The target is an archaeal pyridoxamine 5'-phosphate oxidase.

Target sequence: MKDTASKVKFSKKEIQFLEQNELCRFATASKKGEPHIVPVSYVFHEGFPYIVTDYGTKKLKNLKQNPHAAILVDTAGTQKLLLISGSVAIIEKGEEYRNLYKIFHEKLDWVKRDPWKEGEAPFVRINPTFKAGWGLRDEK

Starting minibinder: MKNITELSDEELEELIKAKKKNDPDFKKYLELLKKGGFTGKHAKEMDELVDEIAKKENKSAQEIIAELMILEAKMLQ

The two are predicted to dock like this:
């Protein structure tokens, strides 16, 4: 049913890092494999990174043809990074949409300044299948 | 014009100052950033702006995105 079986778990340090950051590089590719990467805001919630985008964007066109994405969260000067990749679900309406909207509105100032209505912009969930990090290991 | 990656920090600061004052495409870019940039319901306008600049400058969209990201990174320092 869901293609989000828990193949990837995040440590407490990784969760904290993801929750303390708001920017990532978001990568998609066309069906032919042409890559696209842009800076986006993200929210990490309940084990999944989410972004929101616009209809008619290159990233959404790519995801409809090739439902795979990656994000890189990287902080300057601290040697910490986390790469997450996986399959994508697009969320356009309903209770899940409205809950995600509330979360984005709470976390991101630009959402507070320019709110929108359900159906105007789709959310994208990355269902992680791979992660790789640096500088976030638990002490042994 | 020099490649943006070859500019000193000071040259980059002056370029940003000039673009904020005199470059309508850069002004539009900054306004779209306030609304989420490539994120959210105005991301199509951002994609369109990138494509317009790319066409005007005979560059790829990827080159324009990279240049805008460099300018943005300097502004955040």
């Amino acid at each position: 049913m869901k293609d989000t079986a828990s193949k990837v778990k995040f440590s407490k340090k990784e969760i904290q890092f993801l929750e303390q950051n708001e920017l990532c590089r978001f990568a998609t590719a066309s069906k032919k494999g042409e890559p696209h990467i842009v800076p986006v805001s993200y929210v990490f919630h309940e084990g999944f990174p989410y972004i929101v985008t616009d209809y008619g964007t290159k990233k959404l066109k790519n995801l409809k043809q090739n439902p795979h994405a990656a994000i890189l969260v990287d902080t300057a000067g601290t040697q910490k990074l986390l790469l997450i990749s996986g399959s994508v679900a697009i969320i356009e309406k309903g209770e899940e949409y409205r809950n995600l909207y509330k979360i984005f509105h709470e976390k991101l100032d630009w959402v507070k300044r320019d709110p929108w209505k359900e159906g105007e912009a789709p959310f994208v969930r990355i269902n992680p299948t791979f992660k790789a990090g640096w500088g976030l290991r638990d002490e042994k | 014009m020099k490649n943006i990656t070859e500019l000193s920090d000071e040259e980059l600061e002056e370029l940003i100052k000039a673009k904020k004052k005199n470059d309508p495409d850069f002004k539009k870019y900054l306004e779209l950033l306030k609304k989420g940039g490539f994120t959210g319901k105005h991301a199509k306008e951002m994609d369109e702006l990138v494509d317009e600049i790319a066409k005007k400058e005979n560059k790829s969209a990827q080159e324009i995105i990279a240049e805008l990201m460099i300018l943005e990174a300097k502004m955040l320092q």

Every structure and binding outcome here is computed from models of the complex, not measured.

Which way does binding move when the binder takes T to S at position 39? Predicted binding improves, and this mutant becomes the running best. Either loop residue hydrogen-bonds to the backbone of target S41 and rests against target W110, but serine sheds threonine's packing with target S41 and V52. Elsewhere, binder K41 loses a salt bridge to target E120, and binder Q62 a hydrogen bond to target P35. These losses don't explain the improvement, though a cramped site may prefer the smaller side chain.

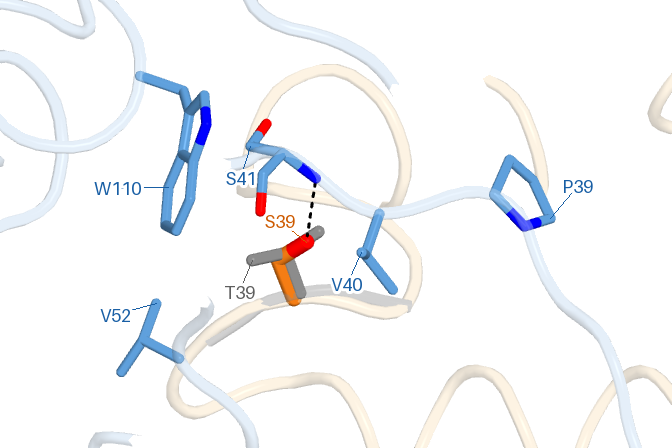
T to S at position 39 near target S41, V52 and W110, with the old side chain gray, the new one orange and target residues blue. Each close-up shows one of several predicted models, with close polar atoms joined by dashes; the text follows the consensus of the predictions, so the two can differ.

Is K to Y at position 34, with G to D at position 40, a gain, a loss or neutral? It is a large predicted loss, and the model cannot place the binder reliably. In the running best, the backbone of K34, in the second helix, hydrogen-bonds to target R113, while loop residue G40 pairs backbone to backbone with target V52. Such a close approach may leave no room for aspartate, but the edits are not separated here.

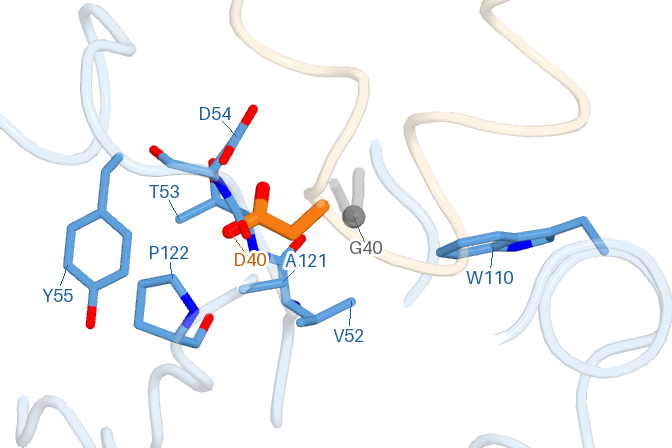
G to D at position 40, with the mutant laid onto the earlier design's pose, near target V52, T53 and D54.

What would you expect from E to D at position 72 and L to K at position 76? Expect stronger binding, probably; both edits enter the running best. Both lie in the binder's fourth helix. Position 72 makes no lasting target contact either way, and K76 only grazes target L23, which leucine did not steadily reach. Binder Q62 regains its bond to the backbone of target P35. Neither edit can be credited alone.

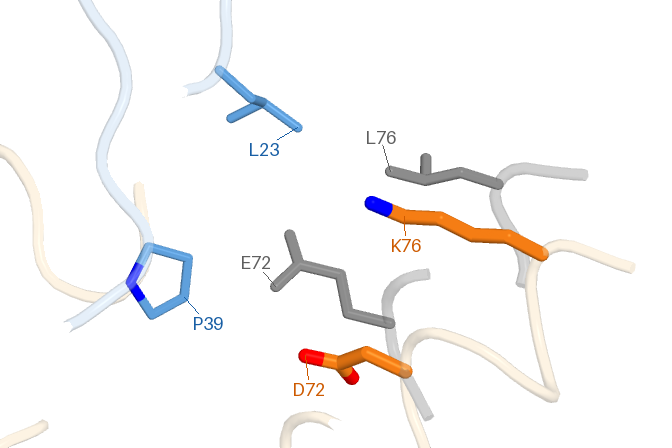
L to K at position 76 and E to D at position 72, with target L23 and P39.

How does binding respond to K to E at position 44 and I to M at position 65? It deteriorates in the prediction. In the third helix, E44 keeps lysine's contacts with target D54 and G56 and adds a backbone hydrogen bond to D54, but brings like charges together. In the fourth, M65 merely brushes target H36, I37 and V38, where isoleucine sat firmly against V38. Either change could outweigh the restored salt bridge from binder K41 to target E120.

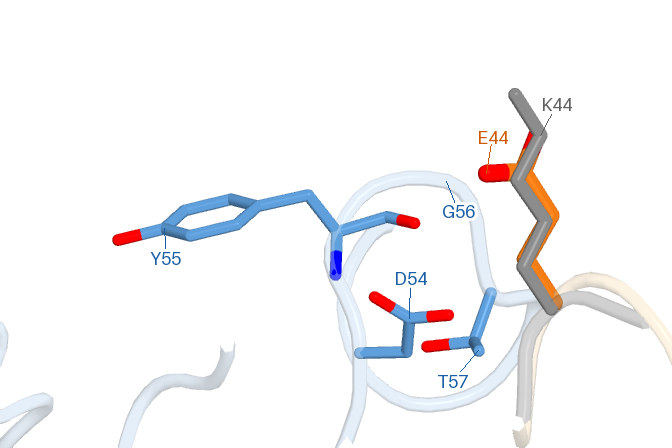
K to E at position 44, beside target D54, G56 and T57.

Does S to L at position 39, with K to D at position 44, count as gain, loss or neutral? The prediction is a large loss, with no dependable bound arrangement. Leucine lacks the hydroxyl to bond with target S41 and adds bulk, while aspartate would put negative charge near target D54. Either or both could be responsible.

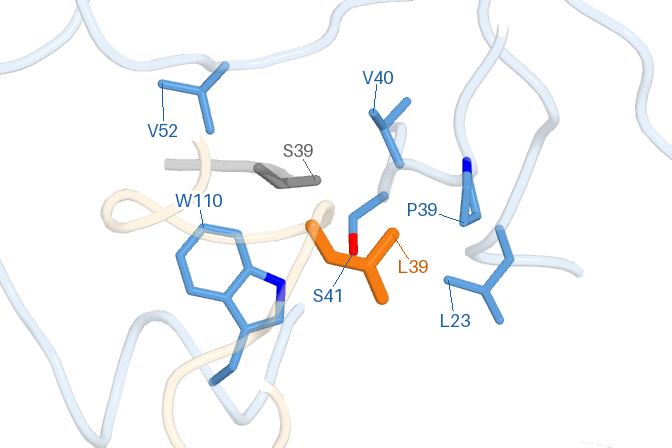
S to L at position 39, among target S41, V52 and W110.

What should follow from D to H at position 47 and K to L at position 76? Expect much weaker binding. In the third helix, D47 lies against target T57 and hydrogen-bonds to the backbone of target K58. Histidine keeps T57, reaches target V38 and bonds to target K59 instead. L76 loses the faint touch on target L23, and binder Q62 loses its bond. An acid may suit the neighboring target lysines better, though this pair cannot establish that.

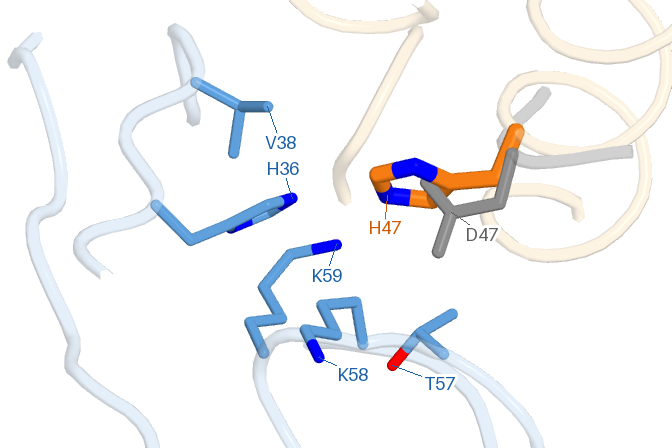
D to H at position 47, near target V38, T57, K58 and K59.

In which direction do F to W at position 38 and S to P at position 60 shift binding? Predicted binding shows no clear shift, so neither edit is kept. Like phenylalanine, tryptophan in this binder loop covers target V38 and P39 and bonds through its backbone to target K59. Position 60, in another loop, has no stable target contact before or after.

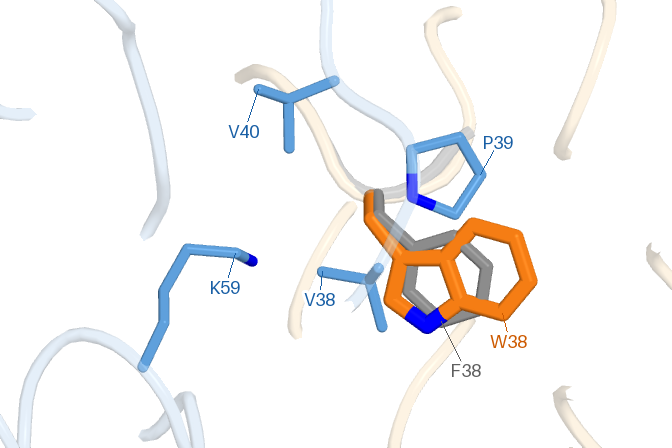
F to W at position 38, against target V38, P39 and K59.

Is F to L at position 38 a gain, a loss or neutral? It is a predicted loss. Leucine retains target V38 and the backbone bond to target K59 but no longer packs against target P39. Binder Q62 also loses its bond, while binder K35 and K44 gain contacts with target D114 and D54, respectively. Since tryptophan was tolerated, a broad aromatic ring spanning V38 and P39 seems to matter.

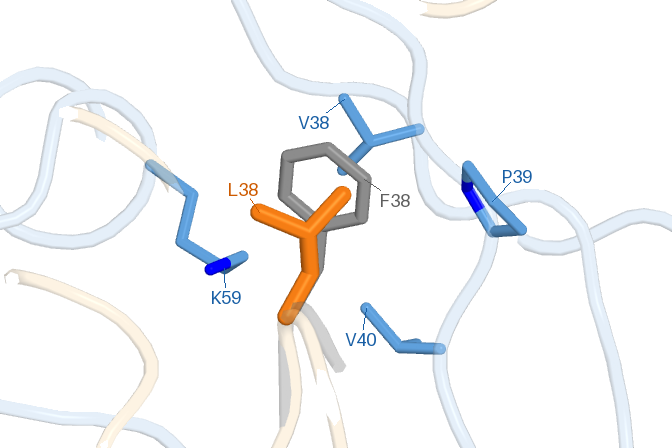
F to L at position 38, with target V38, P39 and K59.

What would you expect of K to E at position 76? Expect roughly unchanged binding, so lysine stays. The glancing contact with target L23 disappears and the charge reverses to little effect, suggesting that the earlier improvement did not depend on a positive charge here.

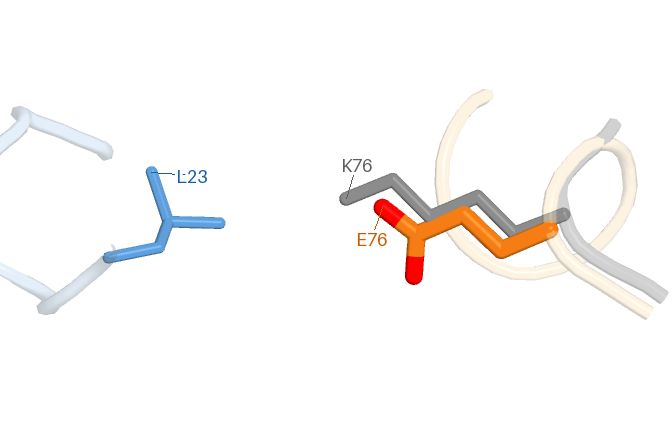
K to E at position 76, with target L23.

Which way does K to R at position 35 take binding? The prediction stays about level, and the edit is dropped. Lysine, in the binder's second helix, only skims target W110 and D114, whereas arginine settles against D114 and forms a salt bridge. The cost of drawing both charges out of water may offset their attraction.

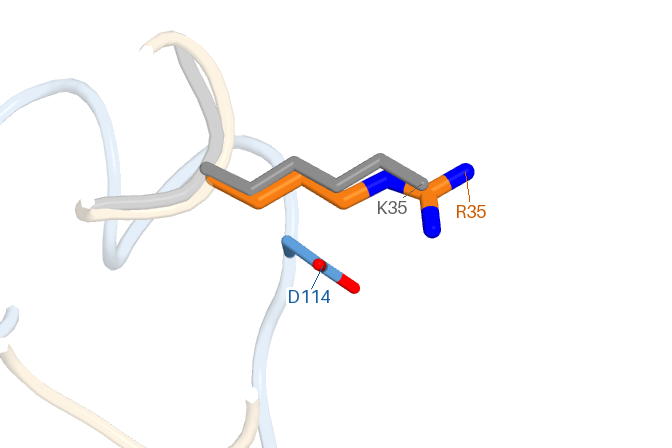
K to R at position 35, beside target D114.

Would you call G to A at position 36 a gain, a loss or neutral? The model calls it a loss. Glycine in this binder loop lightly touches target W110; alanine presses against it, and the backbone of binder K44 gains a bond to target D54. Despite the added contact, the methyl group may crowd the ring or restrict a turn that needs glycine's flexibility.

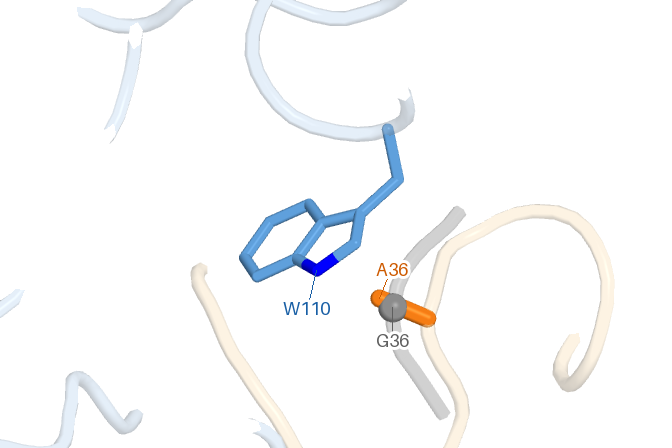
G to A at position 36, next to target W110.

What is likely with G to T at position 40? Expect far weaker binding, with no trustworthy placement of the binder. Glycine's backbone bond to target V52 probably needs a closeness or shape that branched threonine prevents. This also suggests that aspartate here could have sufficed for the earlier loss.

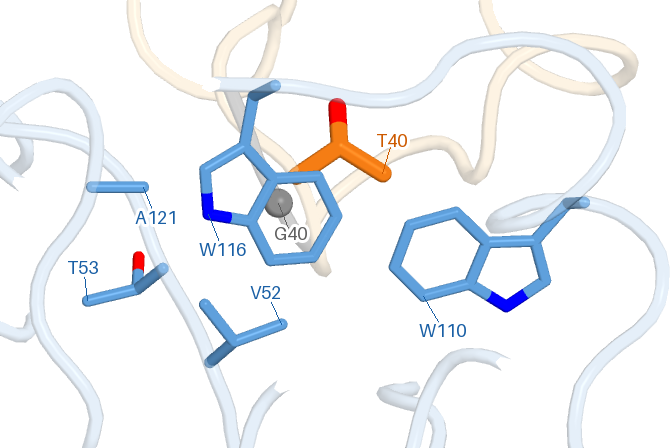
G to T at position 40, near target V52, T53 and W110.

How does binding change with K to H at position 44? It is predicted to hold about steady, and lysine remains. Histidine gives up target G56 but stays against target D54, hydrogen-bonding to it through both backbone and side chain. The trade looks even, so a full positive charge seems unnecessary.

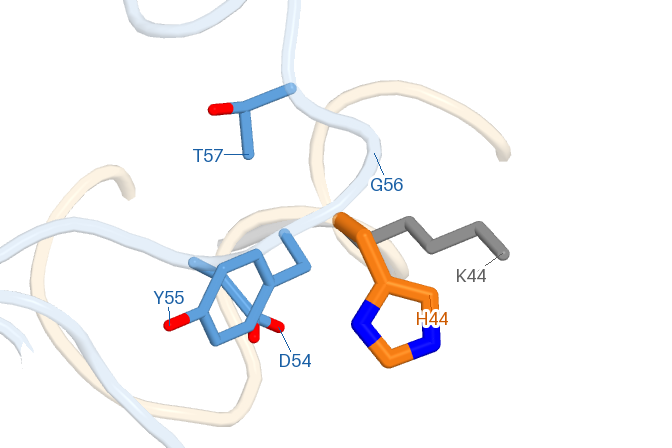
K to H at position 44, beside target D54 and G56.

Is G to I at position 36 a gain, a loss or neutral? It is a large predicted loss, and the binder's position becomes uncertain. Where glycine just grazed target W110, isoleucine costs more than alanine did, consistent with a site that has little room for a side chain.

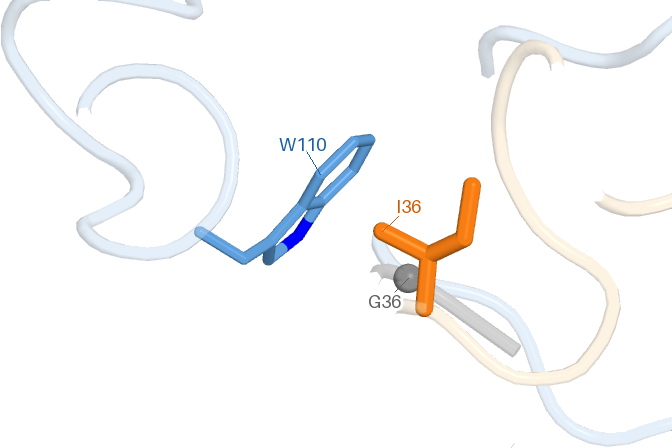
G to I at position 36, next to target W110.

What would you expect from S to W at position 39 and A to Y at position 43? Expect much weaker binding; the model finds no convincing fit. Serine bonded to target S41 beside W110, and alanine, in the third helix, lay lightly against target T53, D54, T57 and K59. Large rings could overfill either space, so the cause is unresolved.

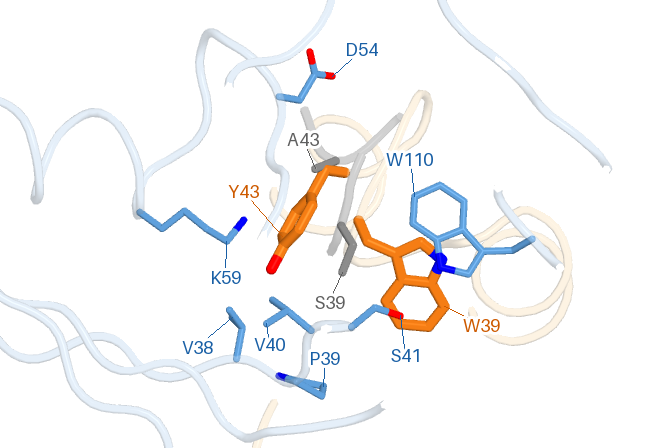
A to Y at position 43 and S to W at position 39, with target S41, D54, K59 and W110.

Which way does binding move with M to E at position 69? Predicted binding improves, and the edit joins the running best. Methionine, in the fourth helix, leaned on target R25 and P39. Glutamate keeps the P39 contact and forms a salt bridge with R25, probably benefiting because it complements the charge while preserving nearby packing.

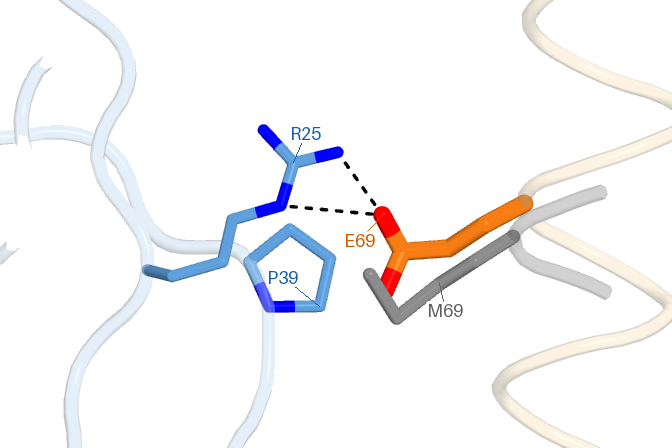
M to E at position 69, with target R25 and P39.

Does K to R at position 35, with H to L at position 42, make a gain, a loss or no difference? It makes a predicted loss. Arginine again turns a slight touch into a salt bridge with target D114, but leucine cannot replace the hydrogen bond from loop residue H42 to that same aspartate. Since arginine alone was neutral on the previous running best, losing histidine is the likelier cause.

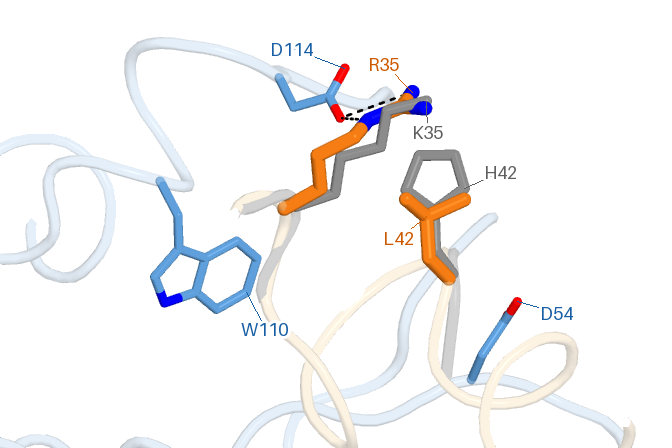
K to R at position 35 and H to L at position 42, near target W110 and D114.

The best design overall carries T to S at position 39, M to E at position 69, E to D at position 72 and L to K at position 76. It is predicted to bind far better than the start, with a confidently modeled interface.

Final minibinder: MKNITELSDEELEELIKAKKKNDPDFKKYLELLKKGGFSGKHAKEMDELVDEIAKKENKSAQEIIAELEILDAKMKQ

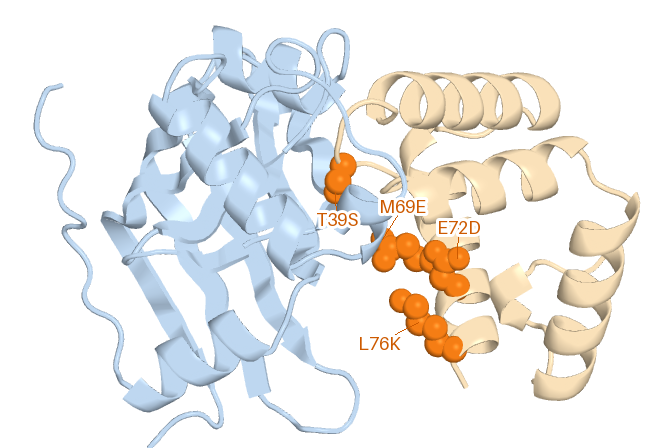
The whole final complex, with the target pale blue, the binder pale orange and side chains that differ from the start as orange spheres.

The predictions favor a compact binder loop: glycine at 36 beside target W110, an aromatic ring at 38 over target V38 and P39, serine at 39 bonding to target S41, and glycine at 40 pairing with target V52. Next come K41, which in the final model engages target D114, P115 and W116, and a hydrogen-bonding histidine at 42 facing D114.

From the helices, they favor glutamate at 69 opposite target R25 and accept lysine or histidine at 44. Less certainly, they support keeping D47 near target T57 and K58, and I65 against target V38. Binder K34 and Q62 add hydrogen bonds to target R113 and I37, respectively. They disfavor side chains at 36 or 40 and leucine at 38 and, judging from paired edits, bulk at 39 or 43, an acid at 44 and a nonpolar residue at 42.